A helical minibinder against an actinomycete antibiotic biosynthesis monooxygenase

We start with a 63-residue minibinder that rests its second and third helices against its target, an antibiotic biosynthesis monooxygenase from Actinomycetes. The structures are computed rather than measured, so take every effect on binding as a prediction.

The target: MSVTKGLFVTLEAQPGKESDVEEFLQAGRSLVGEEPATVAWFAVQLGPSTYAIVDFFPDDAGRTAHLQGKVGQALGERADELFAKAPDIQQLDVVASKLP

The starting design: SPPERLIRLVAELRAKLDNGELDATPIFEAKRAANKVKKSNPALYREQKALIDEIFAEYAAQQ

The predicted pose of the binder on its target:
């Protein structure tokens, strides 16, 4: 399945919440496993308290379904608890890709 | 104040949606602002969350 759209979501953990953010991201992996239109999903660390979710979809409909899905819902519900500021959500257009 | 900020952010979402200018970041900013008032003003929280959810559904339908 090819990918044409993505999201780059930047997450800044509140001081002392880094382990909680990592647990949240691990739980997100399980939730995203139920999303047929989420072709690839990565939770990564960019710095001591800075994380990101980078994920890819076949089209706009798949990307929007992910934002409204269980991962997006959990992100919205826990953002005040876990993050120092609101998640930054950037839309990506895929220029080139290689998948398994 | 958190209640005033929440009301302002939600009003801005509606305006941006009507103008075709809304993206996902402001929606999640409003969700975070709603969570800040959930315990202290649950009635405001329920009202504003319902508006955010409605706006998000309309945004999704336009994608």
């Amino acid at each position: 399945m090819s990918v044409t759209k993505g999201l780059f979501v930047t997450l800044e953990a509140q001081p002392g919440k880094e382990s909680d953010v990592e647990e949240f991201l691990q739980a997100g992996r399980s939730l995203v496993g139920e999303e047929p239109a989420t072709v690839a999903w990565f939770a990564v660390q960019l710095g001591p308290s800075t994380y990101a979710i980078v994920d890819f979809f076949p089209d706009d409909a798949g990307r929007t379904a992910h934002l409204q899905g269980k991962v997006g819902q959990a992100l919205g519900e826990r953002a005040d608890e876990l993050f120092a500021k609101a998640p930054d959500i950037q839309q990506l257009d895929v220029v080139a890709s290689k998948l398994p | 104040s958190p209640p005033e900020r929440l009301i302002r952010l939600v009003a801005e979402l509606r305006a941006k949606l009507d103008n075709g200018e809304l993206d996902a970041t402001p929606i999640f900013e409003a969700k975070r602002a709603a969570n800040k008032v959930k315990k202290s003003n649950p009635a405001l929280y329920r009202e504003q969350k319902a508006l955010i959810d409605e706006i998000f559904a309309e945004y999704a339908a336009q994608q």

Binder helix 2 makes most of the contact. Its A24 and T25 meet a target strand at I89, F28 lies in a largely nonpolar patch, and E29 and R32 reach the target loop around A86. Its K31, N35 and K36 face the target's helical stretch from G76 to D80. From binder helix 3, F56, Y59 and A60 cover the target around L67, Q68 and Q91. Each round makes one substitution in the best design so far, which we call the template.

1. We begin with F56I, in helix 3, where the phenylalanine rests against target L67 and Q68. With this substitution, the predicted affinity of the binder for the target falls, and we keep F56. The variant cannot be placed reliably, but a shorter, branched side chain probably covers less of that target helix.

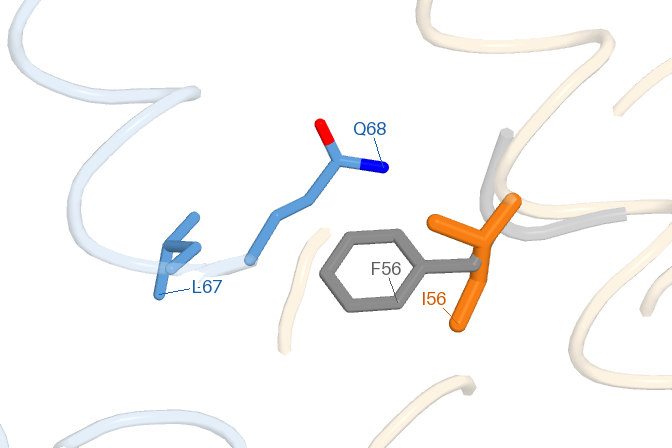
F56I laid onto the template's pose, with the old side chain gray, the new one orange, and target L67 and Q68 blue. Each close-up shows one of several predicted models, with close polar atoms joined by dashes; the discussion ignores those that don't recur across predictions.

2. K36R changes a helix 2 lysine that forms a salt bridge with target D80. This binder is predicted to be comparable to the template, so K36 stays. Arginine keeps the charge and the bridge, which may be why little changes, although binder N35 and A60 lose their packing against target D80 and Q68, respectively.

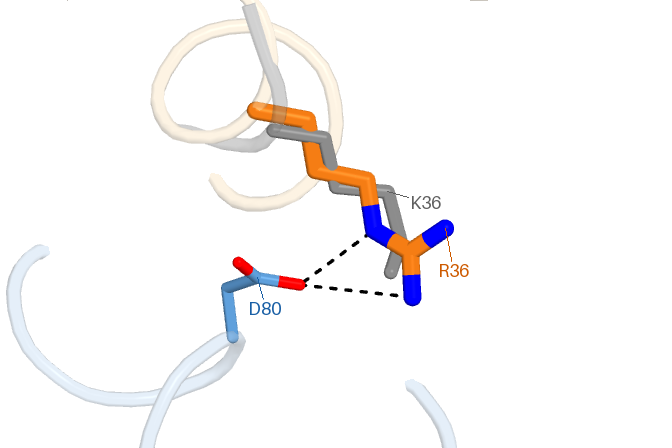
K36R beside target D80.

3. K31W replaces a helix 2 lysine that lies against target G76. Predicted affinity after the substitution is reduced, and the template stands. We have no dependable picture of the new contacts; perhaps a rigid indole fits less easily than a flexible lysine so close to the target helix.

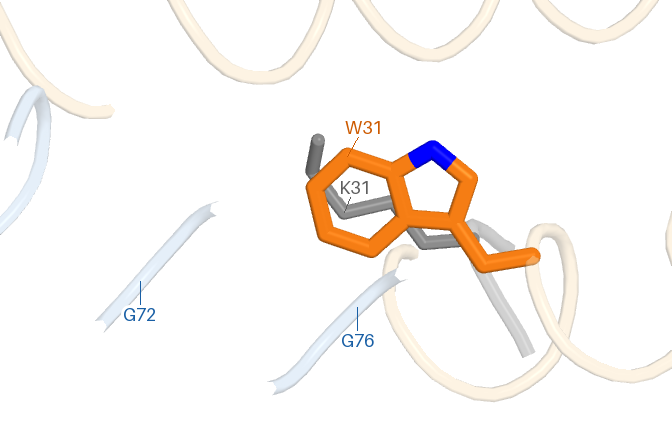
K31W with target G72 and G76.

4. Now take T25F, in helix 2, where threonine hydrogen-bonds to the backbone of target I89. Following this substitution, the modeled complex shows severely impaired binding, so T25 remains. The binder's placement is uncertain, but phenylalanine has no hydroxyl to offer the strand and probably crowds it as well.

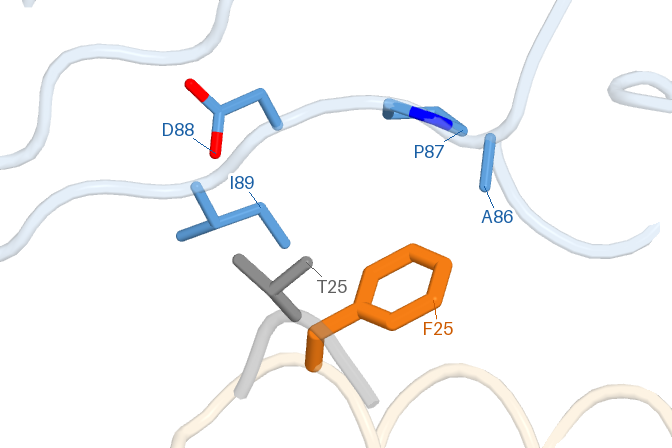
T25F with target A86, P87, D88 and I89.

5. Further along helix 2 comes R32Y. The arginine lies against target A79, D80, K85 and A86 and hydrogen-bonds to the backbone of target F83 and A84. With R32Y, predicted affinity rises sharply, and this becomes the template. Tyrosine keeps all those contacts, while target D80 gains a hydrogen bond from binder N35 and loses its salt bridge to binder K36. The contacts alone hardly explain so large a gain. Possibly a stiff ring fills the site with less loss of freedom than a flexible arginine.

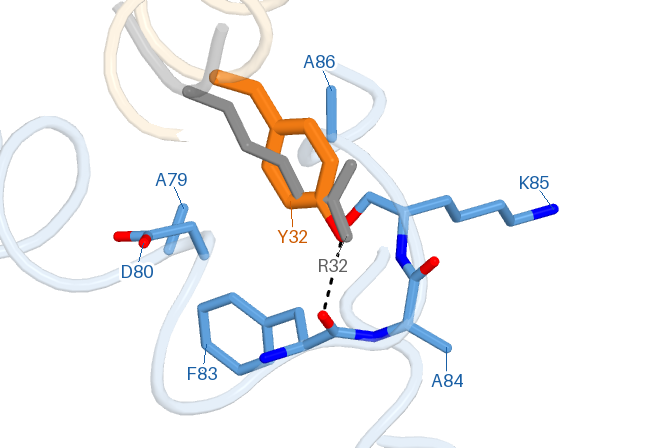
R32Y among target A79, D80, F83, A84, K85 and A86.

6. Y32W exchanges that tyrosine, with its packing and its bonds to the target loop, for a larger aromatic. The binder is predicted to be a far weaker hit than the template, which keeps Y32. Tryptophan still touches target A79, D80, K85 and A86, but the backbone bonds to F83 and A84 disappear, suggesting that packing alone is insufficient here.

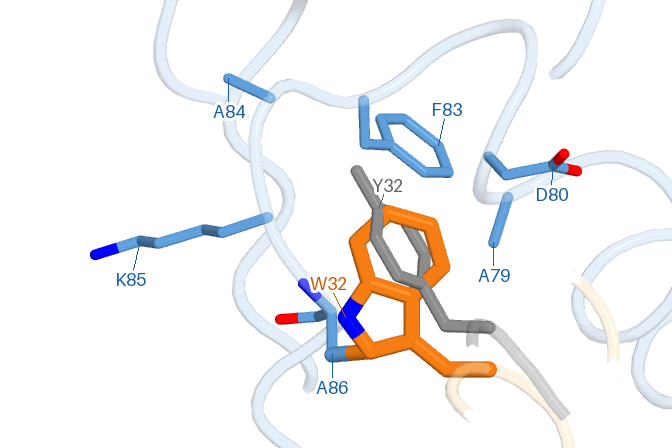
Y32W among target A79, D80, F83, A84, K85 and A86.

7. E29L alters the helix 2 glutamate that leans on target A86. Expected affinity after the substitution is greatly reduced, so we retain E29. Leucine might seem a natural neighbor for alanine, yet no trustworthy bound arrangement emerges, and the glutamate's modest contact does not explain the size of the loss.

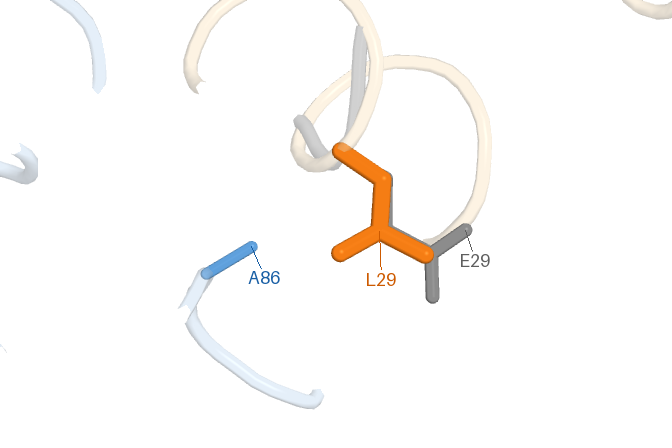
E29L laid onto the template's pose, beside target A86.

8. Y32T puts threonine where tyrosine spans from target A79 and D80 to the loop backbone. Following it, the complex is predicted to show much poorer binding, and the template is unchanged. The new contacts are uncertain. Threonine has a hydroxyl too, but presumably holds it too near the binder helix to reach the loop.

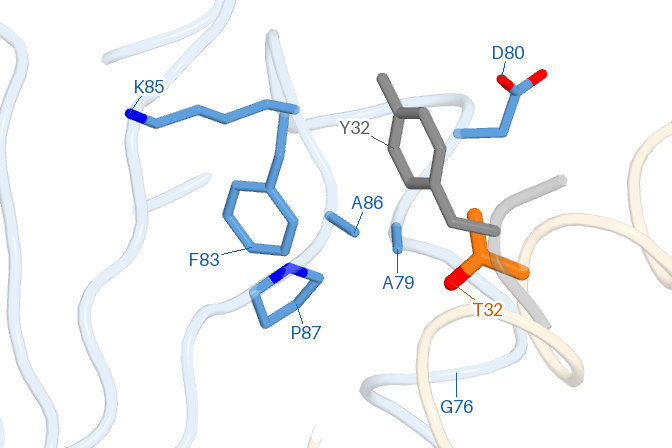
Y32T with target G76, A79, D80, F83, K85, A86 and P87.

9. E29I returns to the glutamate beside target A86. With isoleucine there, computed affinity falls steeply, and E29 stays. Again the binder has no reliable placement. Since both leucine and isoleucine fare badly, the glutamate's charge or polarity may matter in a way its contacts do not reveal.

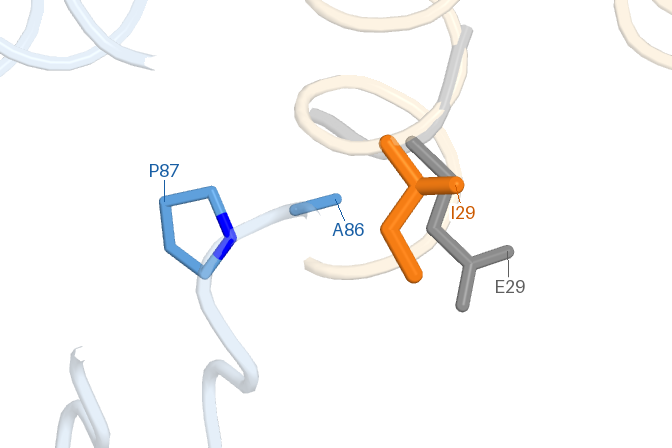
E29I laid onto the template's pose, near target A86 and P87.

10. Y32I replaces the tyrosine bonded to target F83 and A84 with a branched hydrocarbon. This binder is a much weaker predicted hit than the template and is set aside. We cannot say where it sits, but isoleucine lacks both the length and the hydrogen-bonding tip that tyrosine and arginine share, a likely cause.

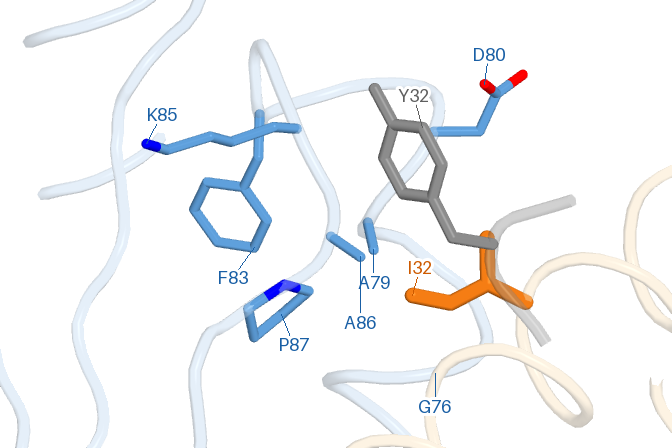
Y32I with target G76, A79, D80, F83, K85, A86 and P87.

11. Y32V puts valine in place of the same ring, between target D80 and the loop. Predicted affinity after the substitution is sharply reduced, so Y32 carries on. The bound geometry is unresolved, though the result fits the idea that this position must reach the loop and bond to it.

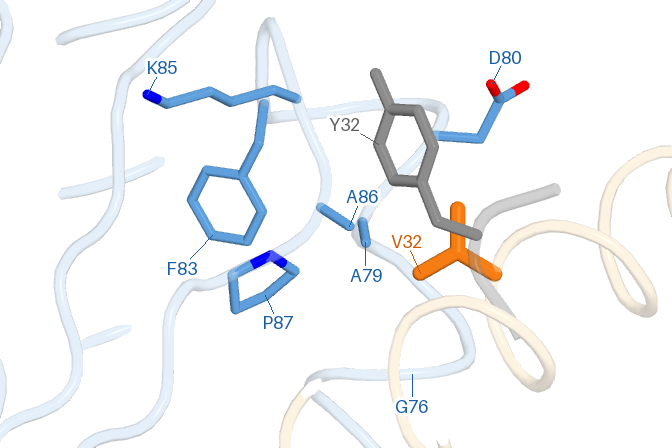
Y32V with target G76, A79, D80, F83, K85, A86 and P87.

12. A24P takes us to the beginning of helix 2, where alanine touches only target I89. Following this substitution, the modeled complex shows improved binding, and P24 joins Y32 in the template. Proline keeps that contact and adds target L67 and Q91. Its ring probably fills more of the space between target helix and strand, and proline is usually well tolerated in a helix's first turn.

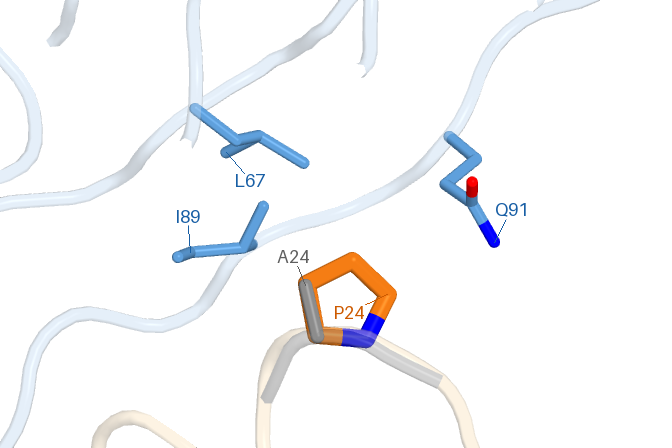
A24P with target L67, I89 and Q91.

13. F28T changes the helix 2 phenylalanine that now lies against target L75, G76 and I89. With threonine, predicted affinity drops a long way, and we keep F28. No dependable pose is available, but a small polar side chain would likely leave this nonpolar patch poorly covered.

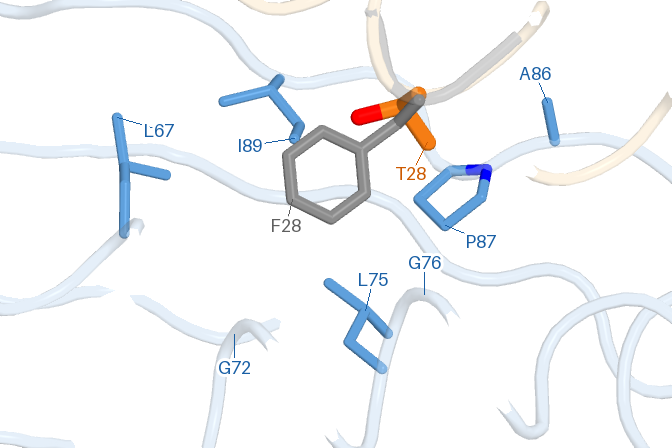
F28T laid onto the template's pose, with target L67, G72, L75, G76, A86, P87 and I89.

14. P24I swaps out the proline that contacts target L67, I89 and Q91. The binder comes out as a comparable predicted hit, and the template keeps P24. Isoleucine still meets L67 and I89, while Q91 instead takes a hydrogen bond from binder D23. That trade may roughly balance out.

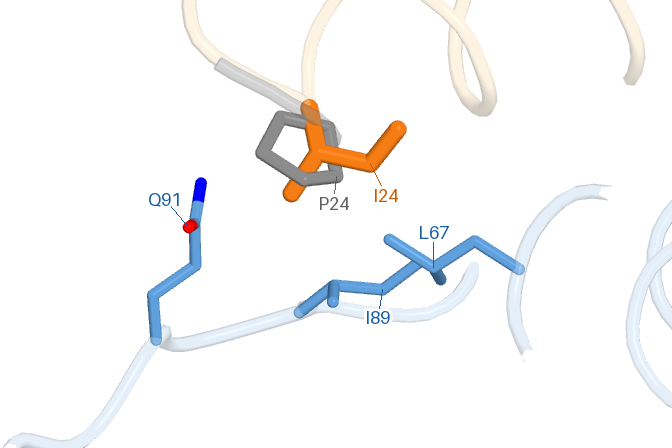
P24I with target L67, I89 and Q91.

15. Over in helix 3, Y59W replaces a tyrosine that hydrogen-bonds to target Q91. Computed affinity after the substitution is improved, and W59 enters the template. Tryptophan gives up that bond and settles against target L67, which binder P24 and F56 also touch. Covering this leucine more fully is plausibly worth more than the lost polar contact.

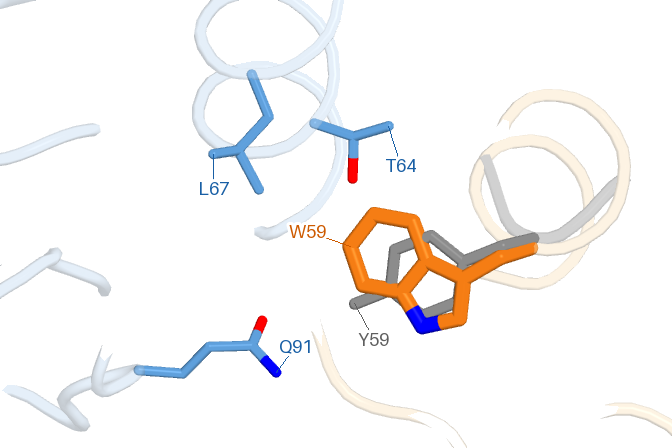
Y59W with target T64, L67 and Q91.

16. N35G removes a helix 2 side chain that hydrogen-bonds to the backbone of target G76 and both touches and bonds to target D80. Following it, the complex shows essentially unchanged predicted binding, and N35 stays. Glycine only grazes D80, but binder K31 now rests on G76 and binder K36 on D80, which may compensate.

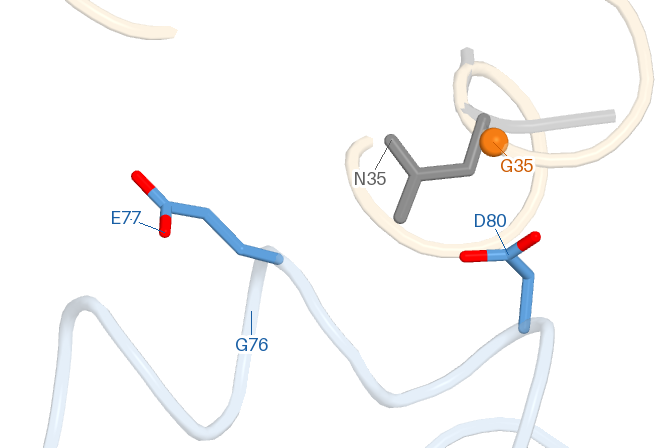
N35G with target G76, E77 and D80.

17. N19R sits in helix 1, where the asparagine makes no consistent contact with the target. With arginine, predicted affinity stays about where it was, and so does the template. The new side chain finds no lasting partner either, presumably because it is too far from the interface.

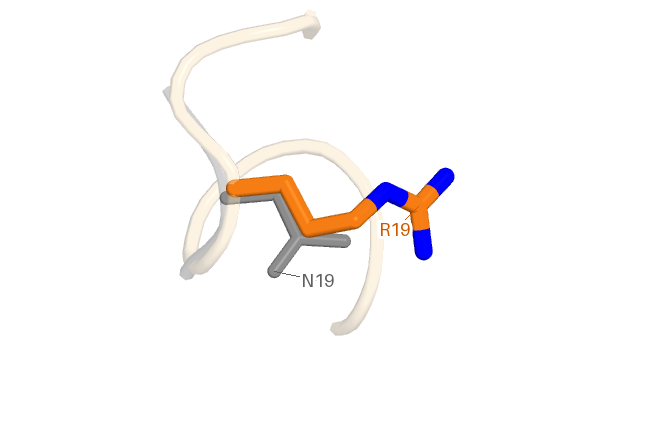
N19R, with no target residue near enough to draw.

18. P24F puts an aromatic ring where proline meets target L67, I89 and Q91. This binder is predicted to be a far weaker hit, so P24 remains. Phenylalanine touches L67 and I89, binder F28 picks up target P87, and binder K36 regains its salt bridge to target D80. However, binder E29 leaves target A86, and binder Y32 loses its backbone bonds to target F83 and A84. The bulky ring seems to shift helix 2, disturbing the loop contacts two turns away.

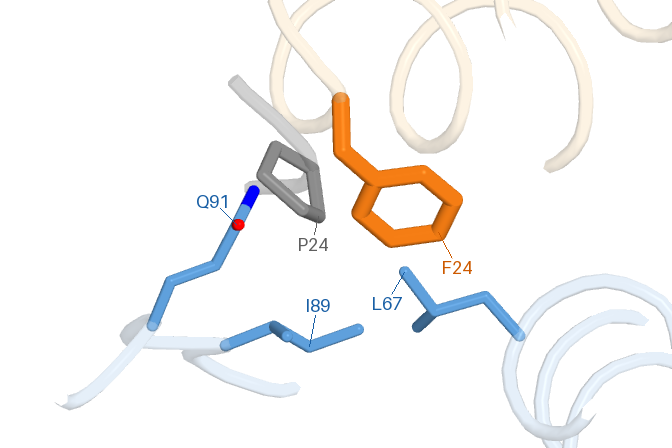
P24F with target L67, I89 and Q91.

19. P2E changes a proline at the start of helix 1 that has no persistent target contact. Expected affinity after the substitution is about the same, and we keep P2. Glutamate also stays clear of the target, which likely accounts for the result.

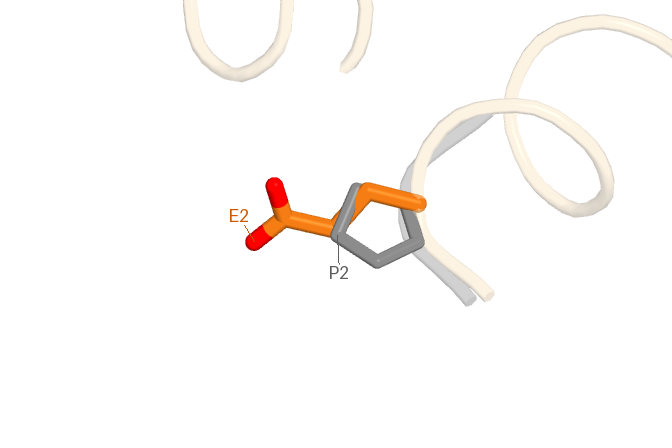
P2E, with no target residue close enough to show.

The best design overall is the template from round 15, carrying A24P+R32Y+Y59W, and it is predicted to bind far better than the start, with a confidently modeled interface.

Its sequence: SPPERLIRLVAELRAKLDNGELDPTPIFEAKYAANKVKKSNPALYREQKALIDEIFAEWAAQQ

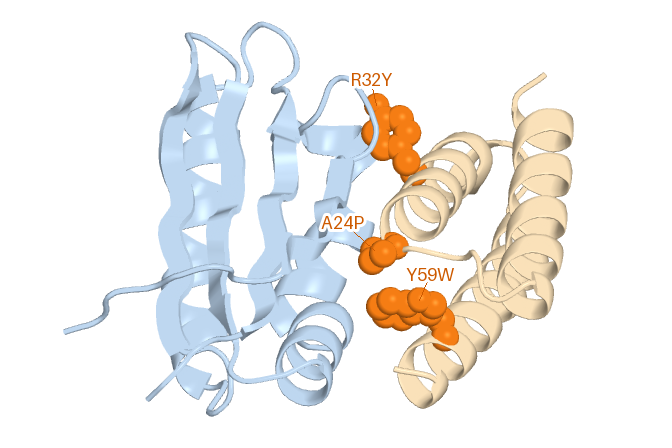
The whole final complex, with the target pale blue, the binder pale orange, and side chains that differ from the start as orange spheres.

So what does this target want from a binder? Above all, the predictions favor tyrosine at binder position 32, lying against target A79, D80, K85 and A86 and, in the final model, bonding to the backbone of F83, A84 and K85. On the same binder helix they favor proline or isoleucine at 24, threonine at 25 to bond to the target strand, phenylalanine at 28 for the nonpolar patch, and glutamate at 29, for less clear reasons. On helix 3 they favor the aromatics F56 and W59 around target L67.

Binder positions 35 and 36 tolerate the substitutions tried, as do 2 and 19 away from the interface. The predictions argue against bulky aromatics at 24, 25 and 31, branched hydrocarbons at 29, smaller branched residues at 28 and 56, and side chains at 32 that cannot both reach the target loop and hydrogen-bond to it.